The target is a DUF503 domain-containing protein from Chloroflexota, a member of a family named for its uncharacterized function, and the sequence may be one domain of it: MQVLVFKIKIRLHDSRSLKNKRQFVKSTSTVIQKKFNVSIAEVEDQDLWQLATFGISISGNSSYHLRSQIFNIVKLIEESKENISIIDSYEEILTGF

The binder is an antibody Fv, with heavy chain HC and light chain LC, each numbered sequentially along the sequence shown. The starting design is: VH: EVQLQQSGPELVKPGASVKVSCKASGYVSSLGDFYWVKQSHGKSLEWIGYITHLTGSTSYNQKFKGKATLTVDKSSSTAFMHLNSLTSEDSAVYYCARIEMEEPFSKNYWGQGTSVTVSS VL: DIVLTQSPASLAVSLGQRATISCKASQSLYFNGYNYLNWYQQKPGQPPKLLIYAASYLDSAIPARFSGSGSGTDFTLNIHPVQEEDAATYYCQQLFNPPYTFGGGTKLEIK

The site is centered on a target helix that presents Tyr64, His65, Arg67, Ser68, Phe71, Val74, Lys75 and Glu78. Beside it lie the loop residues Asn61 and Ser62 and a strand edge that includes Gln2, Ser89 and Glu91. The surface is therefore mixed: two aromatic rings, basic and acidic side chains, and exposed backbone. In the starting model, HC covers Arg67, Phe71 and Lys75, while LC covers Tyr64 and the segment from Asn61 to Ser63. All structures and binding outcomes described here are computed from predicted interfaces; none has been measured.

The first design combines S30G/T52V in HC with Y36V in LC. HC Ser30, in CDR-H1, hydrogen-bonds to target Glu78, and HC Thr52, in CDR-H2, hydrogen-bonds to target Arg67. LC Tyr36, in CDR-L1, packs against target Tyr64 and His65 and also hydrogen-bonds to His65. Predicted binding is strongly reduced, and the starting design stays in place. The model gives no reliable placement for the new side chains, so their contacts cannot be read. All three mutations remove a polar group, which may contribute, but their effects cannot be separated.

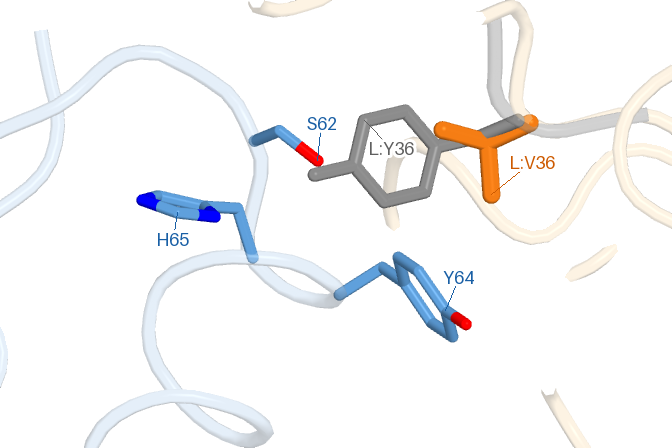
Y36V in LC, with the old side chain in gray, the new one in orange and target residues Ser62, Tyr64 and His65 in blue. The close-ups each come from a single predicted structure, whose polar contacts are dashed; the discussion ignores those that don't recur across predictions.

The next design carries a single mutation, F105P in HC. Phe105 sits in CDR-H3 and makes no steady contact with the target. The change greatly improves predicted binding, and F105P is carried forward in the best design so far. Pro105 now packs against target Tyr64, and the backbone of HC Glu102 hydrogen-bonds to the same residue. Some packing by HC Glu100, Met101 and Glu102 on target Phe71, Ser68 and Lys75 is lost. Proline restricts the backbone, so a plausible inference is that it favors a loop shape better suited to Tyr64.

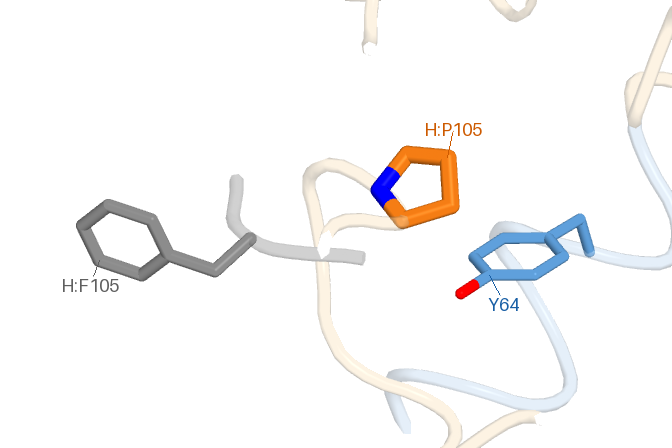
F105P in HC, with the old binder laid onto the new pose and target residue Tyr64 shown.

S30R/M101L/P105F, all in HC, follows. Ser30 now only grazes target Glu78, Met101 in CDR-H3 packs on target Tyr64, Arg67 and Phe71, and Pro105 packs on Tyr64. This design underperforms the best design so far in silico and is not kept. Arg30 forms a salt bridge with Glu78, as opposite charges allow, and Leu101 keeps the contacts of Met101. Phe105, however, has no steady target contact, and the backbone hydrogen bond from HC Glu102 to Tyr64 disappears. The added salt bridge evidently does not offset the rest of the combination, and the loss of Pro105 is a likely contributor.

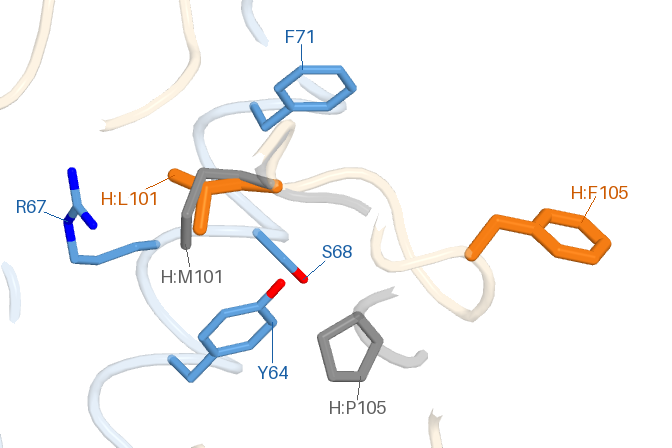
M101L and P105F in HC, near target residues Tyr64, Arg67, Ser68 and Phe71.

L31I/E100Q changes two HC residues. Leu31, in CDR-H1, packs on target Phe71 and Val74, while Glu100, in CDR-H3, has no steady contact in the current model. Predicted binding is essentially unchanged, and the best design so far remains as it was. Ile31 still packs on Phe71 and reaches Lys75 rather than Val74; Gln100 makes no steady contact either. Leucine and isoleucine are similar in size and both nonpolar, which probably explains why the exchange at position 31 is tolerated.

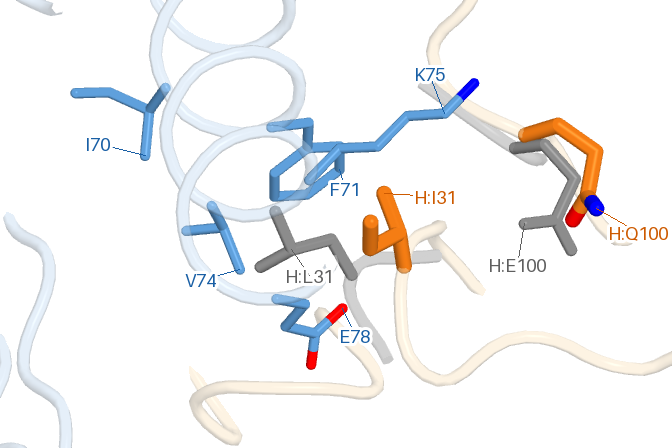
L31I and E100Q in HC, near target residues Ile70, Phe71, Val74, Lys75 and Glu78.

M101L in HC is then paired with F31Y in LC. HC Met101 packs on target Tyr64, Arg67 and Phe71; LC Phe31, in CDR-L1, packs on target Asn61 and His65. The design is expected to bind about as well as its parent, and neither mutation is carried forward. Leu101 retains the packing of Met101, and its backbone gains a hydrogen bond to target Ser68. Tyr31 keeps its neighbors and adds Ser62. Both replacements preserve the general character of the original side chain, nonpolar in one case and aromatic in the other, which fits the neutral result.

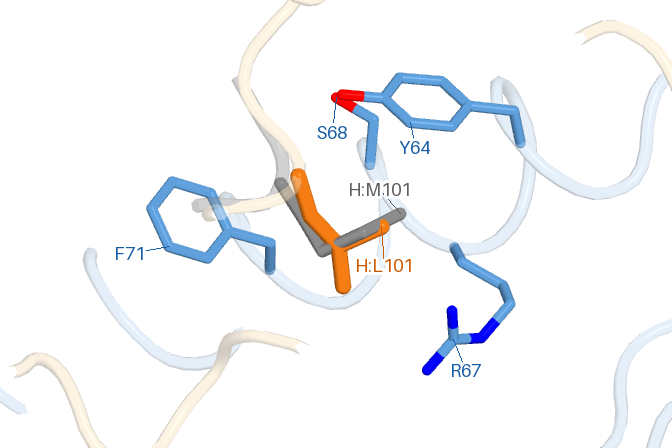
M101L in HC, near target residues Tyr64, Arg67, Ser68 and Phe71.

L31M/E102L/E103G is another all-HC combination. Leu31 packs on target Phe71 and Val74. In CDR-H3, the backbone of Glu102 hydrogen-bonds to target Tyr64, and Glu103 hydrogen-bonds to target His65 and Ser68 while packing on His65. Predicted binding is reduced, so the best design so far stands. Met31 holds the same contacts as Leu31, and Leu102 gains packing on target Phe71, Asn72 and Lys75, but Gly103 touches nothing steadily. Glycine has no side chain with which to replace the polar contacts of Glu103, a probable though not isolated cause.

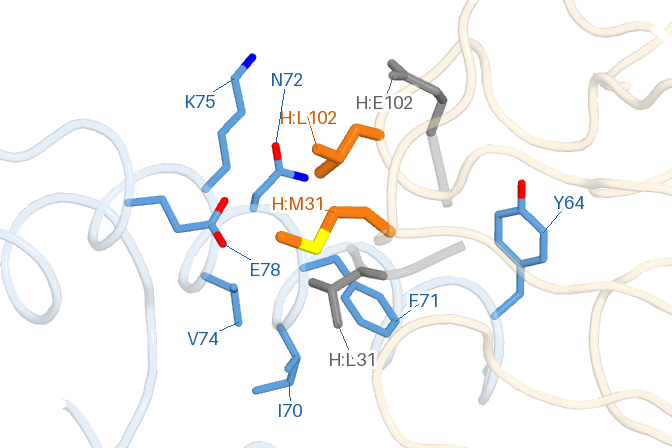
L31M and E102L in HC, near target residues Tyr64, Ile70, Phe71, Asn72, Val74, Lys75 and Glu78.

Y50F in HC is combined with F31I/Y100I in LC. HC Tyr50, in CDR-H2, packs on target Arg67; LC Phe31 packs on target Asn61 and His65; LC Tyr100, in CDR-L3, lies at the margin of target Ser63 and Tyr64. In silico, this design is the weaker binder, and it is set aside. HC Phe50 still packs on Arg67, and LC Ile31 exchanges Asn61 for Ser62 while keeping His65. LC Ile100 has no steady contact. Two aromatic rings are lost from LC and a hydroxyl from HC, and the result does not show which matters most.

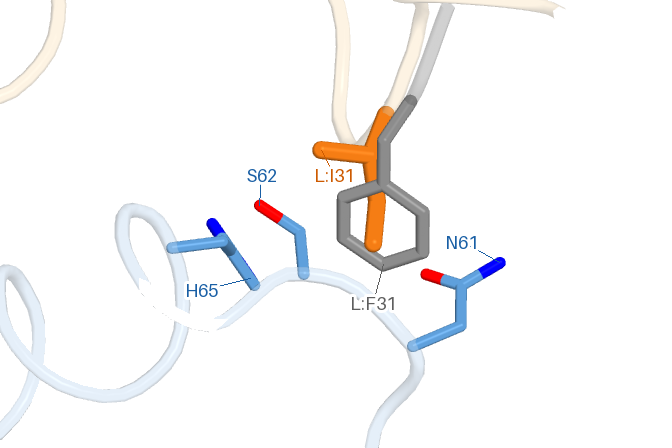
F31I in LC, near target residues Asn61, Ser62 and His65.

D33Y in HC is tested alone. Asp33, in CDR-H1, forms a salt bridge with target Arg67. The mutation reduces predicted binding, and Asp33 is retained. Tyr33 only brushes target Tyr64, and the neighboring hydrogen bond from HC Thr52 to Arg67 is also lost. Because this is a single change, the reduction can be assigned to it. Replacing an acidic side chain with a neutral one removes the charge pairing with Arg67, which is the likely reason.

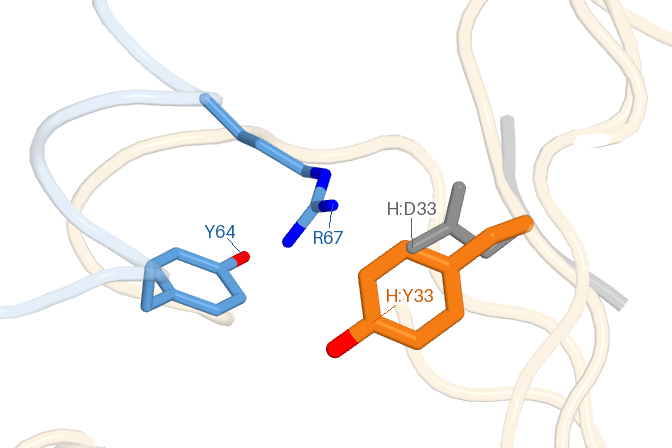
D33Y in HC, near target residues Tyr64 and Arg67.

V28T/M101F/P105Y places three mutations in HC. Val28, in CDR-H1, has no steady contact; Met101 packs on target Tyr64, Arg67 and Phe71; Pro105 packs on Tyr64. Predicted binding falls sharply, and the best design so far is unchanged. Phe101 packs on Tyr64, Ser68 and Phe71 but no longer on Arg67. Tyr105 loses steady contact, as does the backbone of HC Glu102 with Tyr64. New contacts from HC Ser106, LC Tyr36 and LC Leu95 do not compensate. Bulky aromatic residues at both CDR-H3 positions may disturb the loop, though their separate effects are unknown.

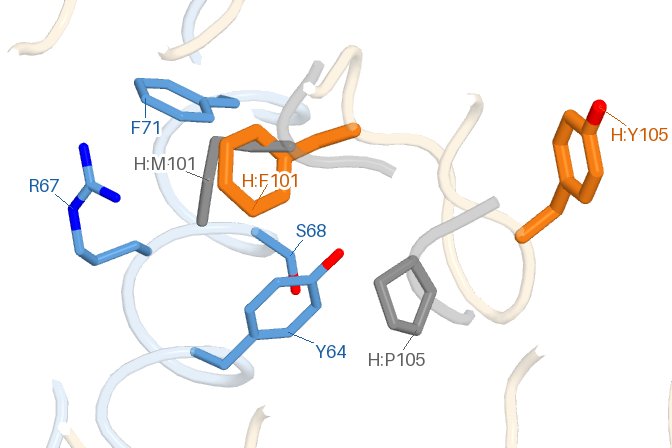
M101F and P105Y in HC, near target residues Tyr64, Arg67, Ser68 and Phe71.

I99V in HC is paired with Y36W in LC. HC Ile99, in CDR-H3, sits at the fringe of target Tyr64, and LC Tyr36 packs on that same residue. The pair is predicted to bind less well, and neither mutation is adopted. Val99 remains marginal and Trp36 still packs on Tyr64, while LC Asn32 and LC Tyr100 gain packing on target His65 and Tyr64. The listed contacts therefore do not explain the loss. Tryptophan is larger than tyrosine and lacks its hydroxyl, so a poorer fit is possible but unproven.

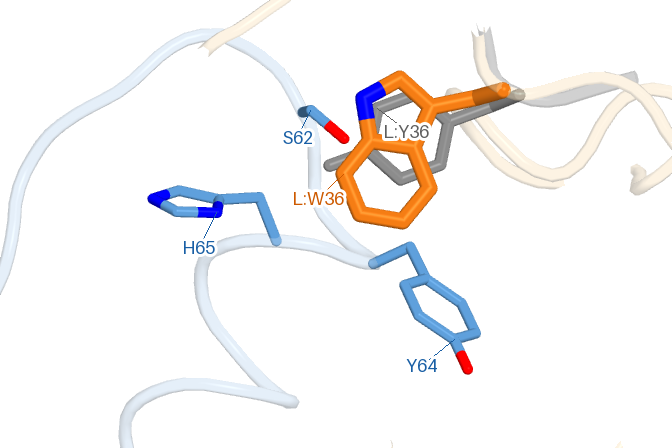
Y36W in LC, near target residues Ser62, Tyr64 and His65.

S30G in HC is then joined with N97G in LC. HC Ser30 makes only marginal contact with target Glu78. LC Asn97, in CDR-L3, is much more engaged: it hydrogen-bonds to target Gln2 and Ser63, and its side chain also hydrogen-bonds to the backbone of Asn61 and Ser63. This design is expected to be a far weaker binder, and Asn97 stays. No trustworthy pose is available for either glycine. Glycine cannot supply the amide side chain of Asn97, which makes that loss a reasonable suspect, although S30G changes at the same time.

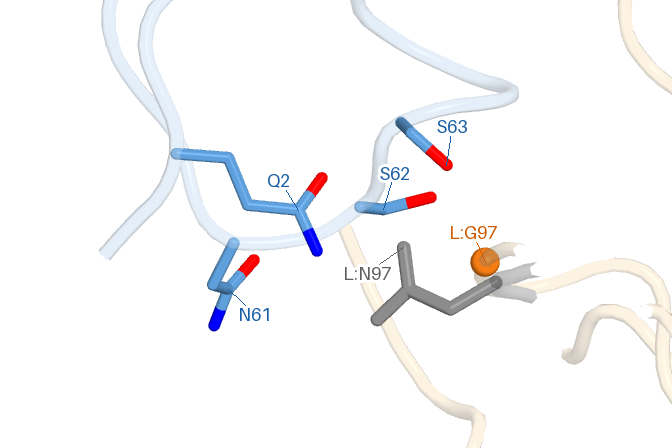
N97G in LC, near target residues Gln2, Asn61, Ser62 and Ser63.

Y35E/E102L in HC is combined with Y100S in LC. HC Tyr35, in CDR-H1, and LC Tyr100 both lie at the edge of target Tyr64, with LC Tyr100 also near Ser63. The backbone of HC Glu102 hydrogen-bonds to Tyr64. The combination underperforms the best design so far, which is kept. Glu35 gains a hydrogen bond to Tyr64, and LC Ser100 packs on it, but Leu102 has only weak contact with target Ser68, Asn72 and Lys75. Removing the negative charge of Glu102 near Lys75 may be unfavorable, though no single mutation can be blamed.

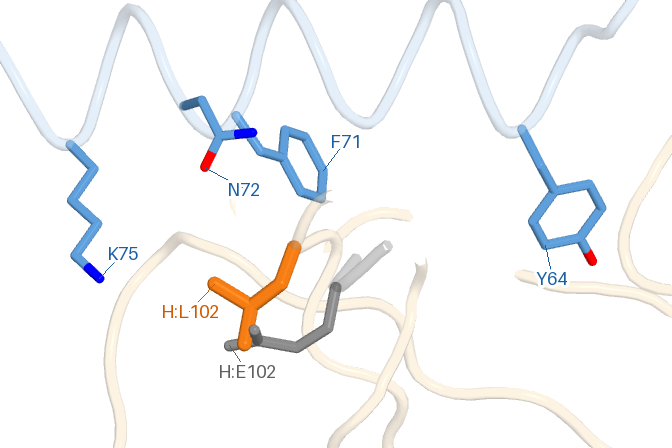
E102L in HC, near target residues Tyr64, Phe71, Asn72 and Lys75.

S29T/T52S/M101P is again confined to HC. Ser29, in CDR-H1, has no steady contact, Thr52 hydrogen-bonds to target Arg67, and Met101 packs on target Tyr64, Arg67 and Phe71. Predicted binding is improved, and all three mutations enter the best design so far. Thr29 remains without contact, Ser52 only skims Arg67 and target Glu91, and Pro101 packs on Phe71 alone. Meanwhile, HC Glu100 packs on Phe71 and its backbone hydrogen-bonds to Tyr64. The gain comes despite fewer direct contacts at the mutated positions; a more restricted CDR-H3 backbone is one possible reason, but the three effects are not separated.

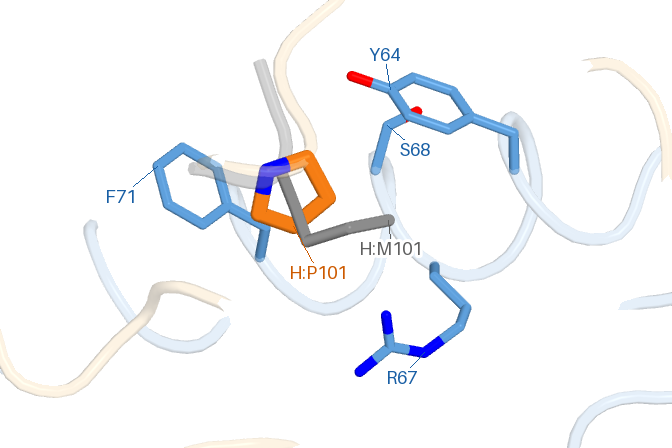
M101P in HC, near target residues Tyr64, Arg67, Ser68 and Phe71.

H53E/N108E adds two acidic residues to HC. His53, in CDR-H2, and Asn108, in CDR-H3, have no steady contact with the target. The resulting design outperforms its parent in silico, and both mutations are carried forward. Neither glutamate makes a steady contact, and the model even loses the backbone hydrogen bond from HC Glu100 to Tyr64 and the packing of HC Glu103 on Ser68. The contacts do not explain the improvement, nor do they show whether one mutation or both are responsible.

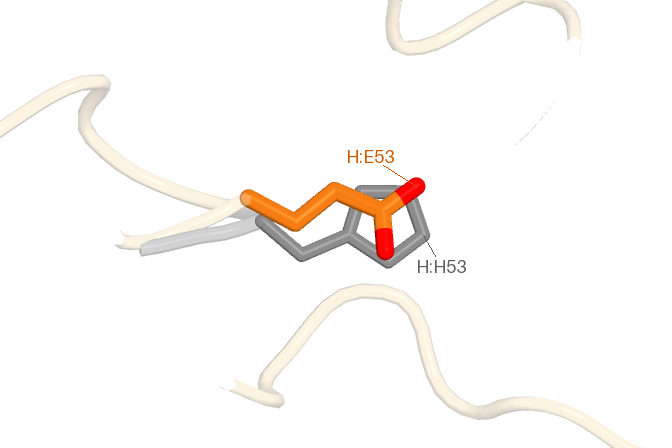
H53E in HC, where no target residue is close enough to be drawn.

P101M in HC is paired with Y36I in LC. HC Pro101 packs on target Phe71, and LC Tyr36 packs on target Tyr64. Predicted binding drops by a large margin, and both original residues remain. Met101 regains packing on Tyr64, Arg67 and Phe71, yet HC Glu100 and Glu102 lose theirs on Phe71. LC Ile36 merely approaches target Ser62, and LC Tyr100 no longer packs on Tyr64. The loss of an aromatic ring at LC position 36 is a plausible contributor, alongside the return of methionine in HC.

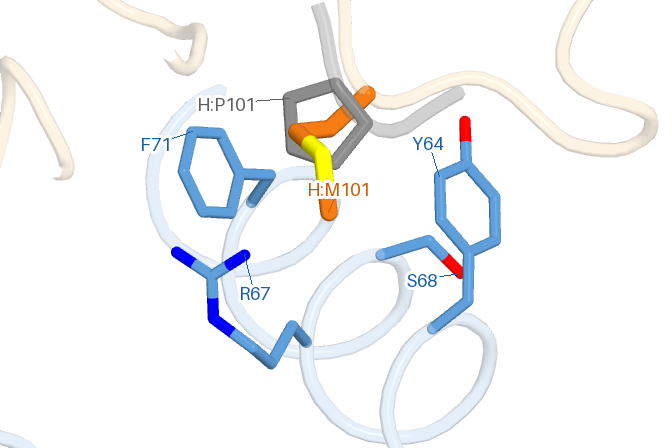
P101M in HC, near target residues Tyr64, Arg67, Ser68 and Phe71.

Y50S in HC is combined with P98Y/Y100V in LC. HC Tyr50 hydrogen-bonds to and packs on target Arg67, LC Pro98 packs on target Ser63, and LC Tyr100 packs on target Tyr64. The design is predicted to be a weaker binder and is not retained. HC Ser50 and LC Val100 both lack steady contacts, whereas LC Tyr98 still packs on Ser63 and adds a backbone hydrogen bond to it. The small serine and valine cannot replace the aromatic surface of the two tyrosines, a likely but shared explanation.

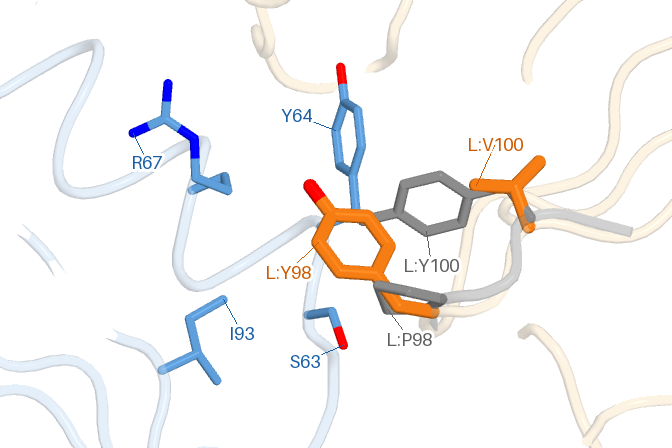
P98Y and Y100V in LC, near target residues Ser63, Tyr64, Arg67 and Ile93.

S30I in HC stands alone. Ser30 has only marginal contact with target Glu78. Predicted binding is unchanged to within a small difference, so the mutation is not carried forward. Ile30 keeps the same marginal contact, which suggests that this position tolerates a nonpolar side chain but gains little from it.

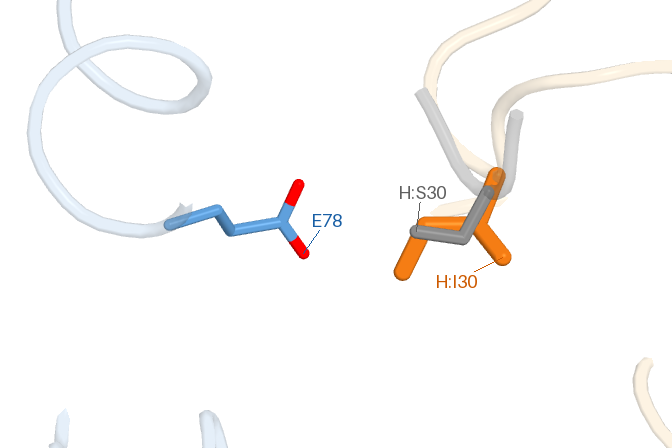
S30I in HC, near target residue Glu78.

The overall best design is thus the starting antibody with S29T, T52S, H53E, M101P, F105P and N108E in HC and an unchanged LC; it is predicted to be a far stronger binder than the start: VH: EVQLQQSGPELVKPGASVKVSCKASGYVTSLGDFYWVKQSHGKSLEWIGYISELTGSTSYNQKFKGKATLTVDKSSSTAFMHLNSLTSEDSAVYYCARIEPEEPPSKEYWGQGTSVTVSS VL: DIVLTQSPASLAVSLGQRATISCKASQSLYFNGYNYLNWYQQKPGQPPKLLIYAASYLDSAIPARFSGSGSGTDFTLNIHPVQEEDAATYYCQQLFNPPYTFGGGTKLEIK

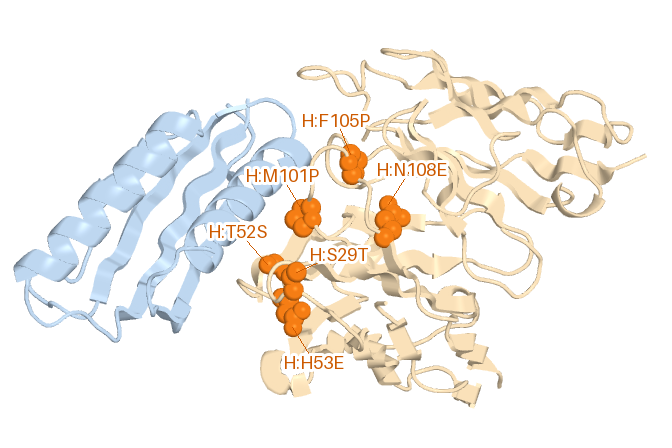
The whole final complex, with the target in pale blue, the binder in pale orange and the side chains that differ from the start as orange spheres.

Taken together, the predictions favor a binder that treats this site as several distinct patches. Target Arg67 wants an acidic partner, and HC Asp33 is the clearest example because its replacement is tested alone. HC Tyr50 supports the same patch, and both designs that replace it are weaker, though always in combination. Target Phe71 and Val74 accept a nonpolar side chain at HC position 31, where leucine and isoleucine perform alike.

In CDR-H3, proline at HC position 105 has the firmest support: introducing it alone helps greatly, and both designs that replace it lose. Proline at position 101 appears in an improved combination, and reverting it coincides with a large loss, but neither test isolates it. HC Glu102 and Glu103 are best kept, with the caution that their replacements are tested only alongside other mutations.

On LC, the patch formed by target Tyr64 and His65 favors aromatic side chains. Every replacement of Tyr36, including tryptophan, and every replacement of Tyr100 occurs in a weaker design, while tyrosine is tolerated in place of Phe31. The Asn61 to Ser63 segment favors a polar side chain such as Asn97, which can reach both side chains and backbone. What the predictions advise against is giving up the charge at HC Asp33, returning bulky aromatics to HC position 105, and trimming LC Asn97 to glycine, the last with less certainty. The benefit of the glutamates at HC positions 53 and 108 is worth keeping but remains unexplained.